Designing a minibinder for a TF-B3 domain

A tryptophan, set on a strand near a tyrosine and a loop arginine, is the most distinctive residue of this site. The target is a TF-B3 domain-containing protein from Fagales, possibly just one domain of it, and the binder is a helical miniprotein of 68 residues.

Target sequence: MEEETAAWILASMKNPNLLNELRKRETPQDLPPVQKLDGIIGQCSQLYEKVLTPSDTNSDLARLLFNTQFAVTSLLPLLNEDENPIDGIGVTVYDLNGKEFQMMFKFWASKYYVLTQGWMAFCRDHDISNKDIVKLQMFRHLKTRRLCFVISTVKTTN

Starting binder: SISLNELLRRAKELAKRFDSPEDFEKVFKKIVYENGLLPLVFDPSNFSEQDIEEELGLLAWEIFVARN

Co-folded model of the target and the binder:
């Protein structure tokens, strides 16, 4: 991500010179705007970034694992009372072009937060593999009230 | 060296001998660490020990559930 894009993202957060003062409740680095989502993004999580593992891109396992600390502190607060990740929560995932993928956000085996049931379709569409980087934010869709993600991928050259 | 898919296949056969996912998880982790198999799952230079344990834990439970 170029510095100009990063500066634009920071400006959309409230005030461009407040990075040091946003250490607690409003410090997310937002993904670039998705035109399709203009005006429909509600409550939004902090940015999650992960270098994908061989397991995250394995077609037999077919899931993305979230760091548990991040999920508990940054994702769970966005859930509605009737949304139970133990049962699984259907989510709409948008790429940066606004293409939609249906997935499930799930708390599995009493310990693990995962994105599943559509993750490999996203991986194939974006031609991603282990060592590639995903950057994502969870958000509440203001019109449909669905739980959603925006996911960006960065291919590694190596 | 073996692939991740071959590790998964062998581990599923081993998991059939267990009734407890917790017991299998302990054995699976021991096998992975003691046999230098971490690189099949992830690049350990990019992960803390807690992240490594979490990734291996999930993998062990996935293998256990799918063992039959």
């Amino acid at each position: 991500m170029e510095e100009e894009t990063a500066a634009w993202i920071l400006a959309s957060m409230k005030n461009p010179n407040l990075l040091n003062e946003l250490r607690k409740r409003e410090t997310p680095q937002d993904l670039p705007p998705v035109q399709k989502l203009d005006g429909i993004i509600g409550q939004c999580s902090q940015l999650y970034e992960k270098v994908l593992t061989p397991s995250d891109t394995n077609s037999d396992l077919a899931r993305l694992l979230f760091n548990t600390q991040f999920a508990v502190t940054s994702l769970l607060p966005l859930l509605n009372e009737d949304e139970n990740p133990i049962d699984g929560i259907g989510v709409t995932v948008y790429d940066l072009n606004g293409k939609e993928f249906q997935m499930m956000f799930k708390f599995w085996a009493s310990k693990y937060y995962v994105l599943t049931q559509g993750w490999m379709a996203f991986c194939r569409d974006h031609d991603i593999s282990n060592k590639d980087i995903v950057k994502l934010q969870m958000f509440r869709h203001l019109k449909t009230r669905r739980l959603c993600f925006v996911i960006s991928t960065v291919k590694t050259t190596n | 060296s073996i692939s991740l898919n071959e590790l998964l296949r062998r581990a599923k056969e081993l998991a059939k001998r267990f009734d407890s996912p917790e017991d299998f998880e302990k054995v699976f982790k021991k096998i992975v660490y003691e046999n230098g198999l971490l690189p099949l799952v992830f690049d350990p230079s990019n992960f803390s020990e807690q992240d490594i344990e979490e990734e291996l834990g999930l993998l062990a439970w996935e293998i256990f559930v799918a063992r039959n």

Every structure here, like every gain, loss or tie, is computed rather than measured.

At the start, the binder's fourth helix lies against target Arg63, Leu65, Trp108 and Tyr112. Its first helix meets target Pro54, Asn58 and Leu61, and a loop reaches target Thr53. Each mutant is made from, and compared with, the reference: the best design so far, initially the starting binder. All substitutions are in the binder.

1. Problem: Is there any binding benefit from glutamate in place of Asn5? Solution: None. It is a predicted liability, and the reference stands. Asn5, in the first helix, hydrogen-bonds to target Asn58, whereas glutamate only grazes that residue. The longer, charged side chain is probably a poorer partner here than the short amide.

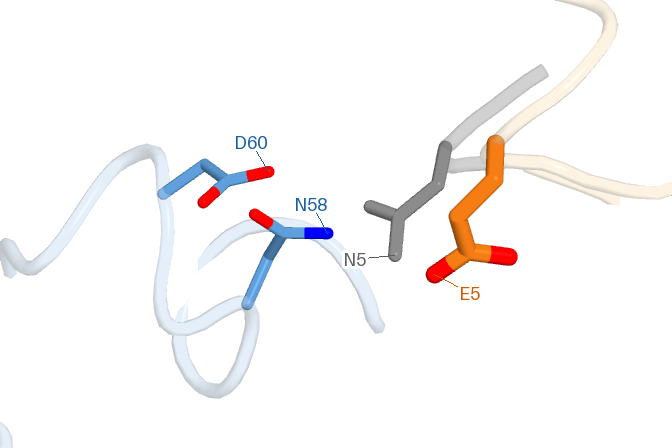
Glutamate in place of binder Asn5 near target Asn58 and Asp60, with the old side chain gray, the new one orange and target residues blue. Dashes in these pictures mark polar contacts in a single prediction; the text goes by what most predictions agree on, which may be fewer bonds.

2. Problem: Do alanine in place of Leu4, tyrosine in place of Leu8, glutamate in place of Asp43 and isoleucine in place of Glu55 render the binder less effective? Solution: Yes, far less effective in the prediction, so none is kept. In the reference, the first-helix leucines rest on target Pro54, Asn58 and Leu61, while loop Asp43 and fourth-helix Glu55 form salt bridges with target Lys131 and Lys50, respectively. The mutant cannot be placed reliably, and no single substitution can be blamed.

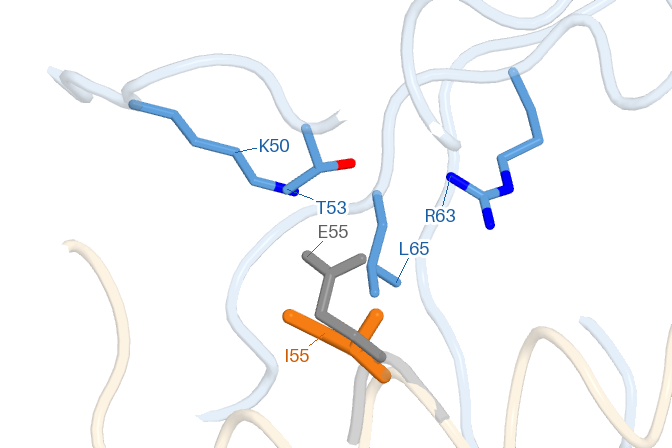
Isoleucine in place of binder Glu55, laid onto the reference pose beside target Lys50, Thr53, Arg63 and Leu65.

3. Problem: Could lysine in place of Glu62 boost affinity for the target? Solution: No, it is predicted to reduce binding sharply, and Glu62 stays. This fourth-helix glutamate lies against target Leu61 and Trp108 and forms a salt bridge with target Arg63. With lysine, no dependable binding arrangement emerges, plausibly because a positive charge now faces the arginine.

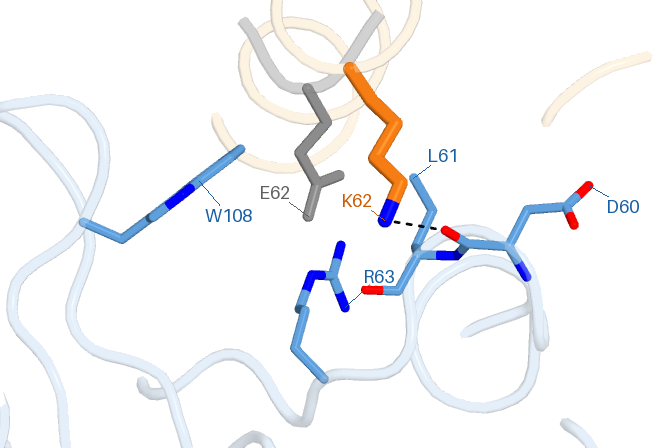
Lysine in place of binder Glu62, with target Asp60, Leu61, Arg63 and Trp108.

4. Problem: Does any binding benefit come from proline in place of Glu55? Solution: None. It is a severe computed liability and is discarded. Glu55 pairs with target Lys50 and touches target Leu65, while the mutant's position on the target is uncertain. Proline removes the charge and lacks a backbone amide hydrogen, so it may also distort the fourth helix.

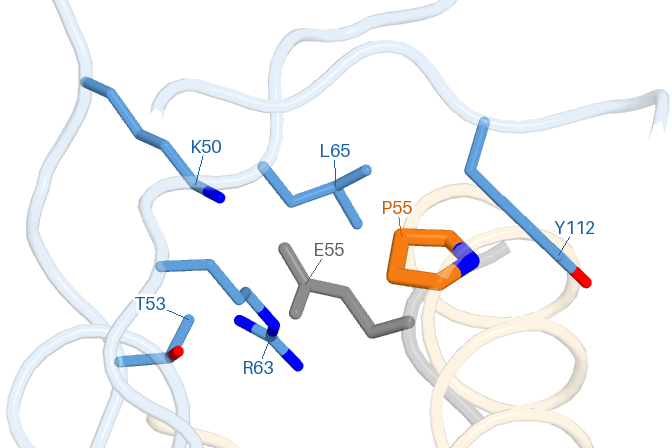
Proline in place of binder Glu55, laid onto the reference pose near target Lys50, Thr53, Arg63, Leu65 and Tyr112.

5. Problem: Does alanine in place of Phe47 render the binder less effective? Solution: No, it is predicted to be more effective, and this mutant becomes the reference. The loop phenylalanine leans on target Thr53, whereas alanine makes no lasting contact. The binder shifts, and its Glu55 gains a hydrogen bond to that threonine. Removing the ring may make room for this polar pairing.

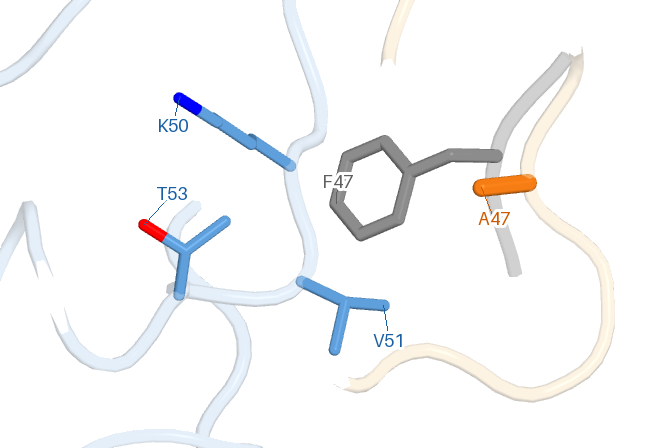
Alanine in place of binder Phe47, with target Lys50, Val51 and Thr53.

6. Problem: Could lysine in place of Leu4, leucine in place of Asp51, tyrosine in place of Leu58 and lysine in place of Glu62 boost affinity? Solution: No, modelled binding falls steeply, and the reference holds. Binder Leu4 normally meets target Pro54 and Asn58, binder Asp51 hydrogen-bonds to target Asn67, and binder Leu58 and Glu62 both engage target Arg63. The mutant yields no trustworthy complex. Lysine at 62, already damaging alone, could be enough to explain this.

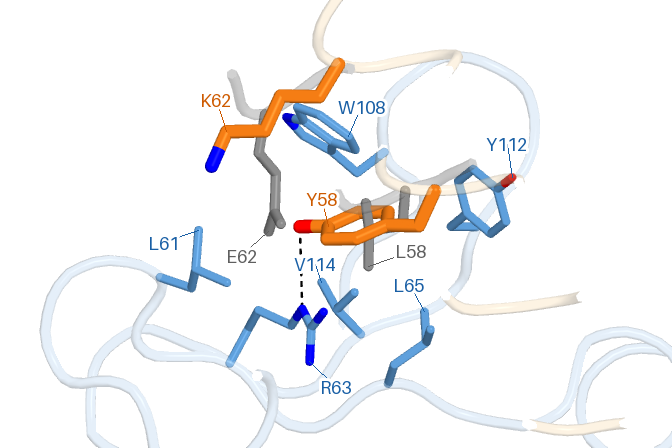
Tyrosine in place of binder Leu58 and lysine in place of binder Glu62, with target Leu61, Arg63, Leu65, Trp108 and Tyr112.

7. Problem: Is there any binding benefit from aspartate in place of Glu55? Solution: Neither benefit nor harm is predicted, so Glu55 remains. The shorter acid gives up the salt bridge to target Lys50 and the packing against target Thr53 and Leu65. It still hydrogen-bonds to the threonine and adds a bond to target Ser55, which may compensate. Both acids sit near the like charge of target Asp56.

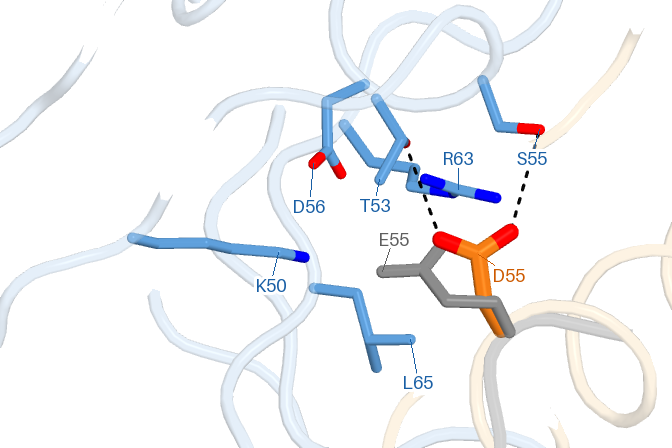
Aspartate in place of binder Glu55, with target Lys50, Thr53, Ser55, Asp56 and Leu65.

8. Problem: Does phenylalanine in place of Leu4 make the binder less effective? Solution: No, computed binding improves, and Phe4 joins the reference. Like leucine, the ring contacts target Pro54 and Asn58, but it also reaches target Ser55 and Leu61. Binder Leu8 and Leu59 lose their packing against that target leucine, and binder Gly57 loses its backbone hydrogen bond to target Tyr112. The ring's broader coverage apparently outweighs these losses.

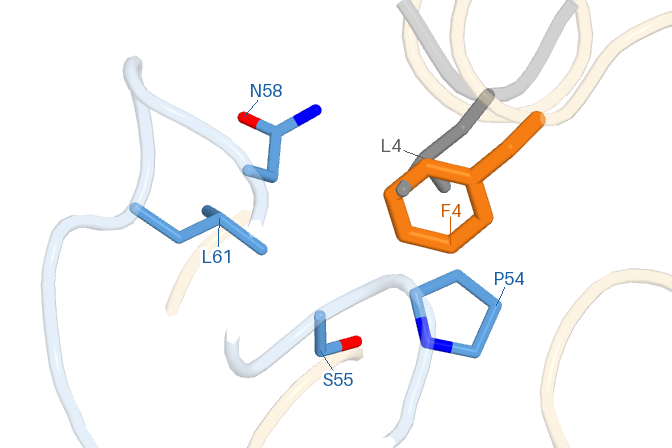
Phenylalanine in place of binder Leu4, with target Pro54, Ser55, Asn58 and Leu61.

9. Problem: Could methionine in place of Phe4, aspartate in place of Glu25, tyrosine in place of Glu55 and arginine in place of Leu58 strengthen binding? Solution: No, binding is expected to weaken greatly, and all are dropped. Glu25, in the second helix, only brushes target Tyr112. The other substitutions remove the ring over target Pro54, the acid paired with target Lys50 and the leucine beside target Arg63. Repulsion between arginines is possible, but with combined changes and no reliable placement, the cause stays open.

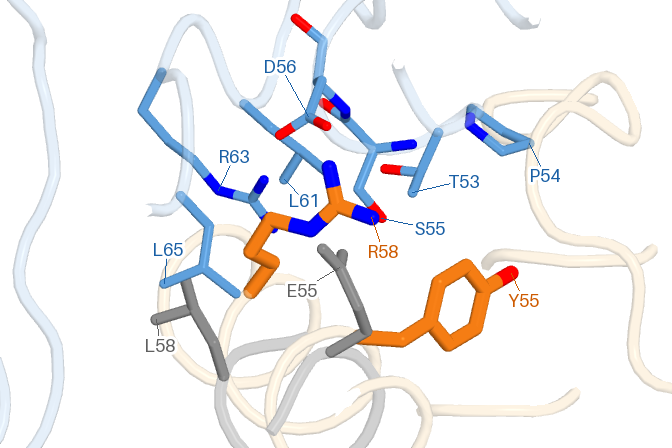
Arginine in place of binder Leu58 and tyrosine in place of binder Glu55, laid onto the reference pose near target Thr53, Asp56, Arg63 and Leu65.

10. Problem: Does alanine in place of Gly57 bring any binding benefit? Solution: No benefit and no harm in the prediction, so glycine stays. The added methyl group on the fourth helix settles against target Tyr112, which glycine scarcely reaches. Binder Glu54 also gains contact with that tyrosine, and binder Asp43 pairs with target Lys131. Perhaps offsetting this, binder Leu58 loses its backbone hydrogen bond to the tyrosine, and binder Val65 leaves target Trp108.

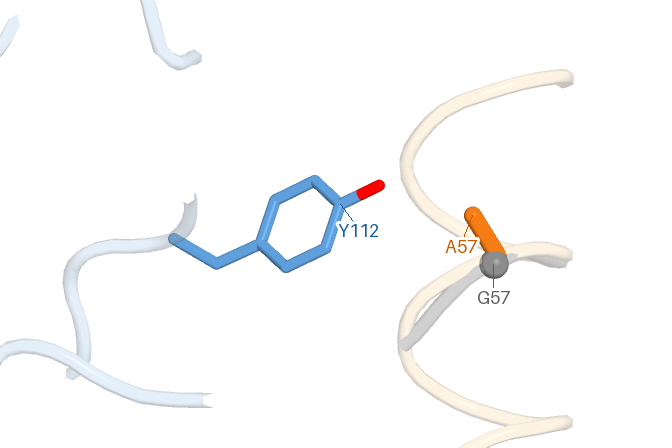
Alanine in place of binder Gly57, beside target Tyr112.

11. Problem: Does aspartate in place of Leu58 render the binder less effective? Solution: Yes, far less effective as modelled, and Leu58 is retained. This fourth-helix leucine nestles among target Arg63, Leu65, Trp108 and Tyr112. Aspartate loses the tryptophan but forms a salt bridge with the arginine, and contacts appear elsewhere, including binder Trp61 with target Lys111. The cost of stripping water from a charge in largely nonpolar surroundings probably exceeds these gains.

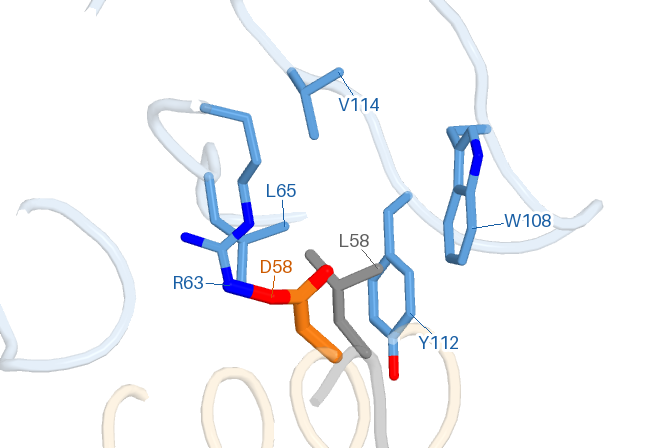
Aspartate in place of binder Leu58, with target Arg63, Leu65, Trp108, Tyr112 and Val114.

12. Problem: Could glutamate in place of Lys30 boost affinity? Solution: No, predicted binding stays level, and the reference is unchanged. Neither side chain at this second-helix position keeps contact with the target, which is presumably why reversing the charge matters so little.

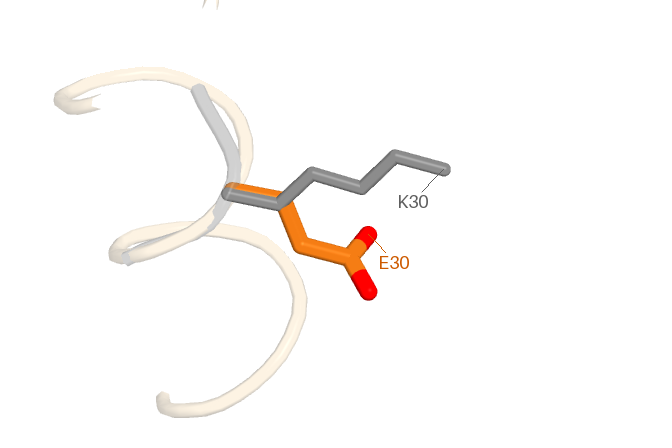
Glutamate in place of binder Lys30, with no target residue close enough to draw.

13. Problem: Is there any binding benefit from isoleucine in place of Leu58? Solution: The computed result is about even, so leucine stays. Isoleucine touches the same target residues, Arg63, Leu65, Trp108 and Tyr112, and preserves the backbone hydrogen bond to the tyrosine. The site seems indifferent to where this nonpolar side chain branches.

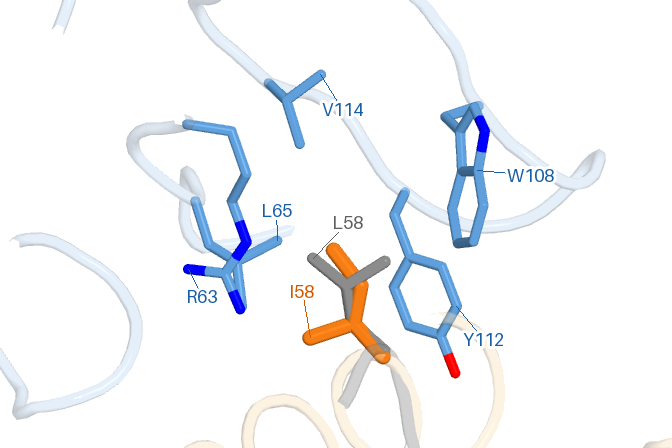
Isoleucine in place of binder Leu58, with target Arg63, Leu65, Trp108, Tyr112 and Val114.

14. Problem: Does alanine in place of Leu58 leave the binder less effective? Solution: No, it is predicted to be about equally effective, and the reference stands. Alanine loses target Arg63 and Trp108 but keeps target Leu65 and Tyr112. Binder Trp61 gains packing against target Lys111 and Tyr112, and binder Gly57 regains its backbone bond to the tyrosine, possibly making up the difference. This suggests that aspartate's penalty here comes more from charge than from small size.

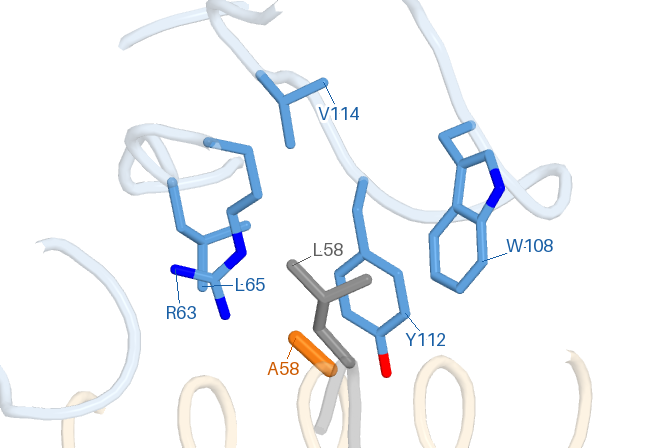
Alanine in place of binder Leu58, with target Arg63, Leu65, Trp108, Tyr112 and Val114.

15. Problem: Could phenylalanine in place of Leu8 raise affinity? Solution: No, it greatly reduces predicted binding and is set aside. Leu8, in the first helix, only skims target Asn58, whereas the ring rests on target Leu61. The contacts do not explain the drop.

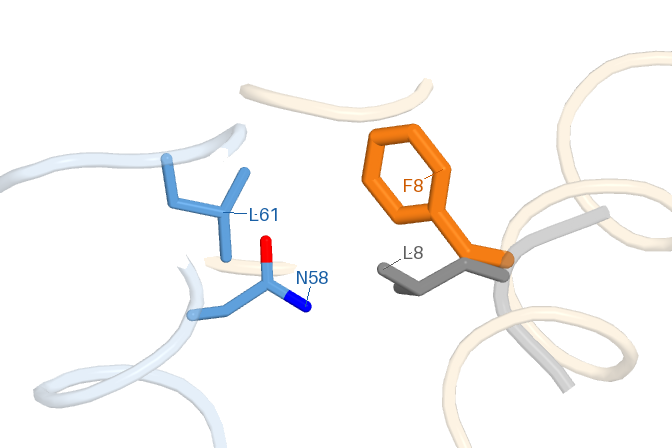
Phenylalanine in place of binder Leu8, with target Asn58 and Leu61.

16. Problem: Does any binding benefit come from leucine in place of Phe42? Solution: Yes, a predicted benefit, and Leu42 is carried forward. Both side chains lie against target Thr53 from the binder's loop, so the contacts offer no clear reason. The smaller leucine may simply fit more comfortably.

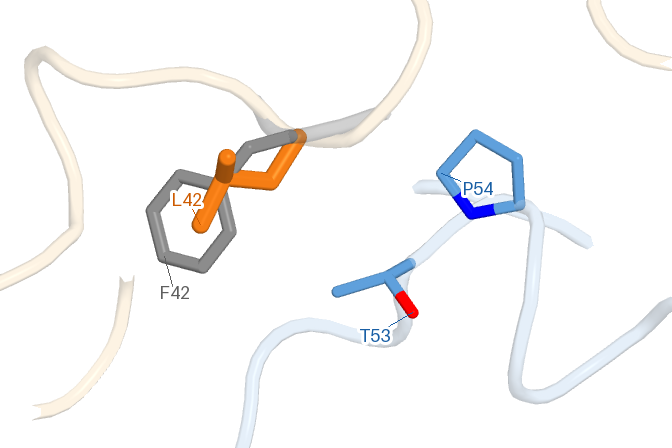
Leucine in place of binder Phe42, with target Thr53 and Pro54.

17. Problem: Do glycine in place of Ala11, valine in place of Leu40, histidine in place of Ala47 and glutamine in place of Glu62 render the binder less effective? Solution: No, it is modelled as more effective, and all are kept. First-helix position 11 still has no lasting target contact, and third-helix position 40 still just grazes target Pro54. Loop His47 gains contact with target Val51. Gln62 trades the salt bridge with target Arg63 for hydrogen bonds to that arginine and the backbone of target Leu61. Binder Glu55 now pairs with the arginine, while binder Val65 leaves target Trp108. No substitution can be credited alone.

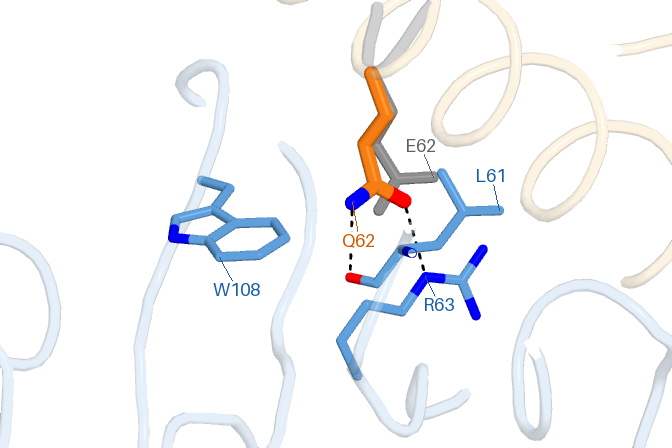
Glutamine in place of binder Glu62, with target Leu61, Arg63 and Trp108.

Mutant 17 is the best of the series, with a confidently modelled interface and predicted binding far better than the start's. It differs from the starting binder by Phe4, Gly11, Val40, Leu42, His47 and Gln62.

Final binder: SISFNELLRRGKELAKRFDSPEDFEKVFKKIVYENGLLPVVLDPSNHSEQDIEEELGLLAWQIFVARN

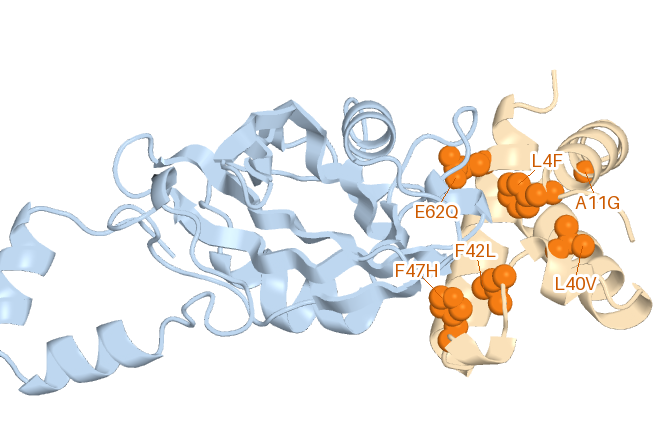
The final complex, with the target pale blue, the binder pale orange and side chains that differ from the start as orange spheres.

The predictions favor a binder whose fourth helix surrounds a nonpolar residue with polar partners. At position 58, leucine, isoleucine and alanine all suit target Leu65 and Tyr112. Position 55 does well with an acid that hydrogen-bonds to target Thr53, and position 62 with a partner for target Arg63: glutamate, or glutamine in the final combination. Binder Asp51, Glu54 and Trp61 meet target Asn67, Thr68 and Trp108, respectively, though none is varied alone.

In the first helix, the predictions favor an aromatic ring at position 4, spanning target Pro54, Ser55, Asn58 and Leu61, and asparagine at position 5. In the loop, they prefer leucine at 42 and something smaller than phenylalanine at 47. They argue against glutamate at 5, phenylalanine at 8, proline at 55, aspartate at 58 and lysine at 62, even where such a substitution adds a contact.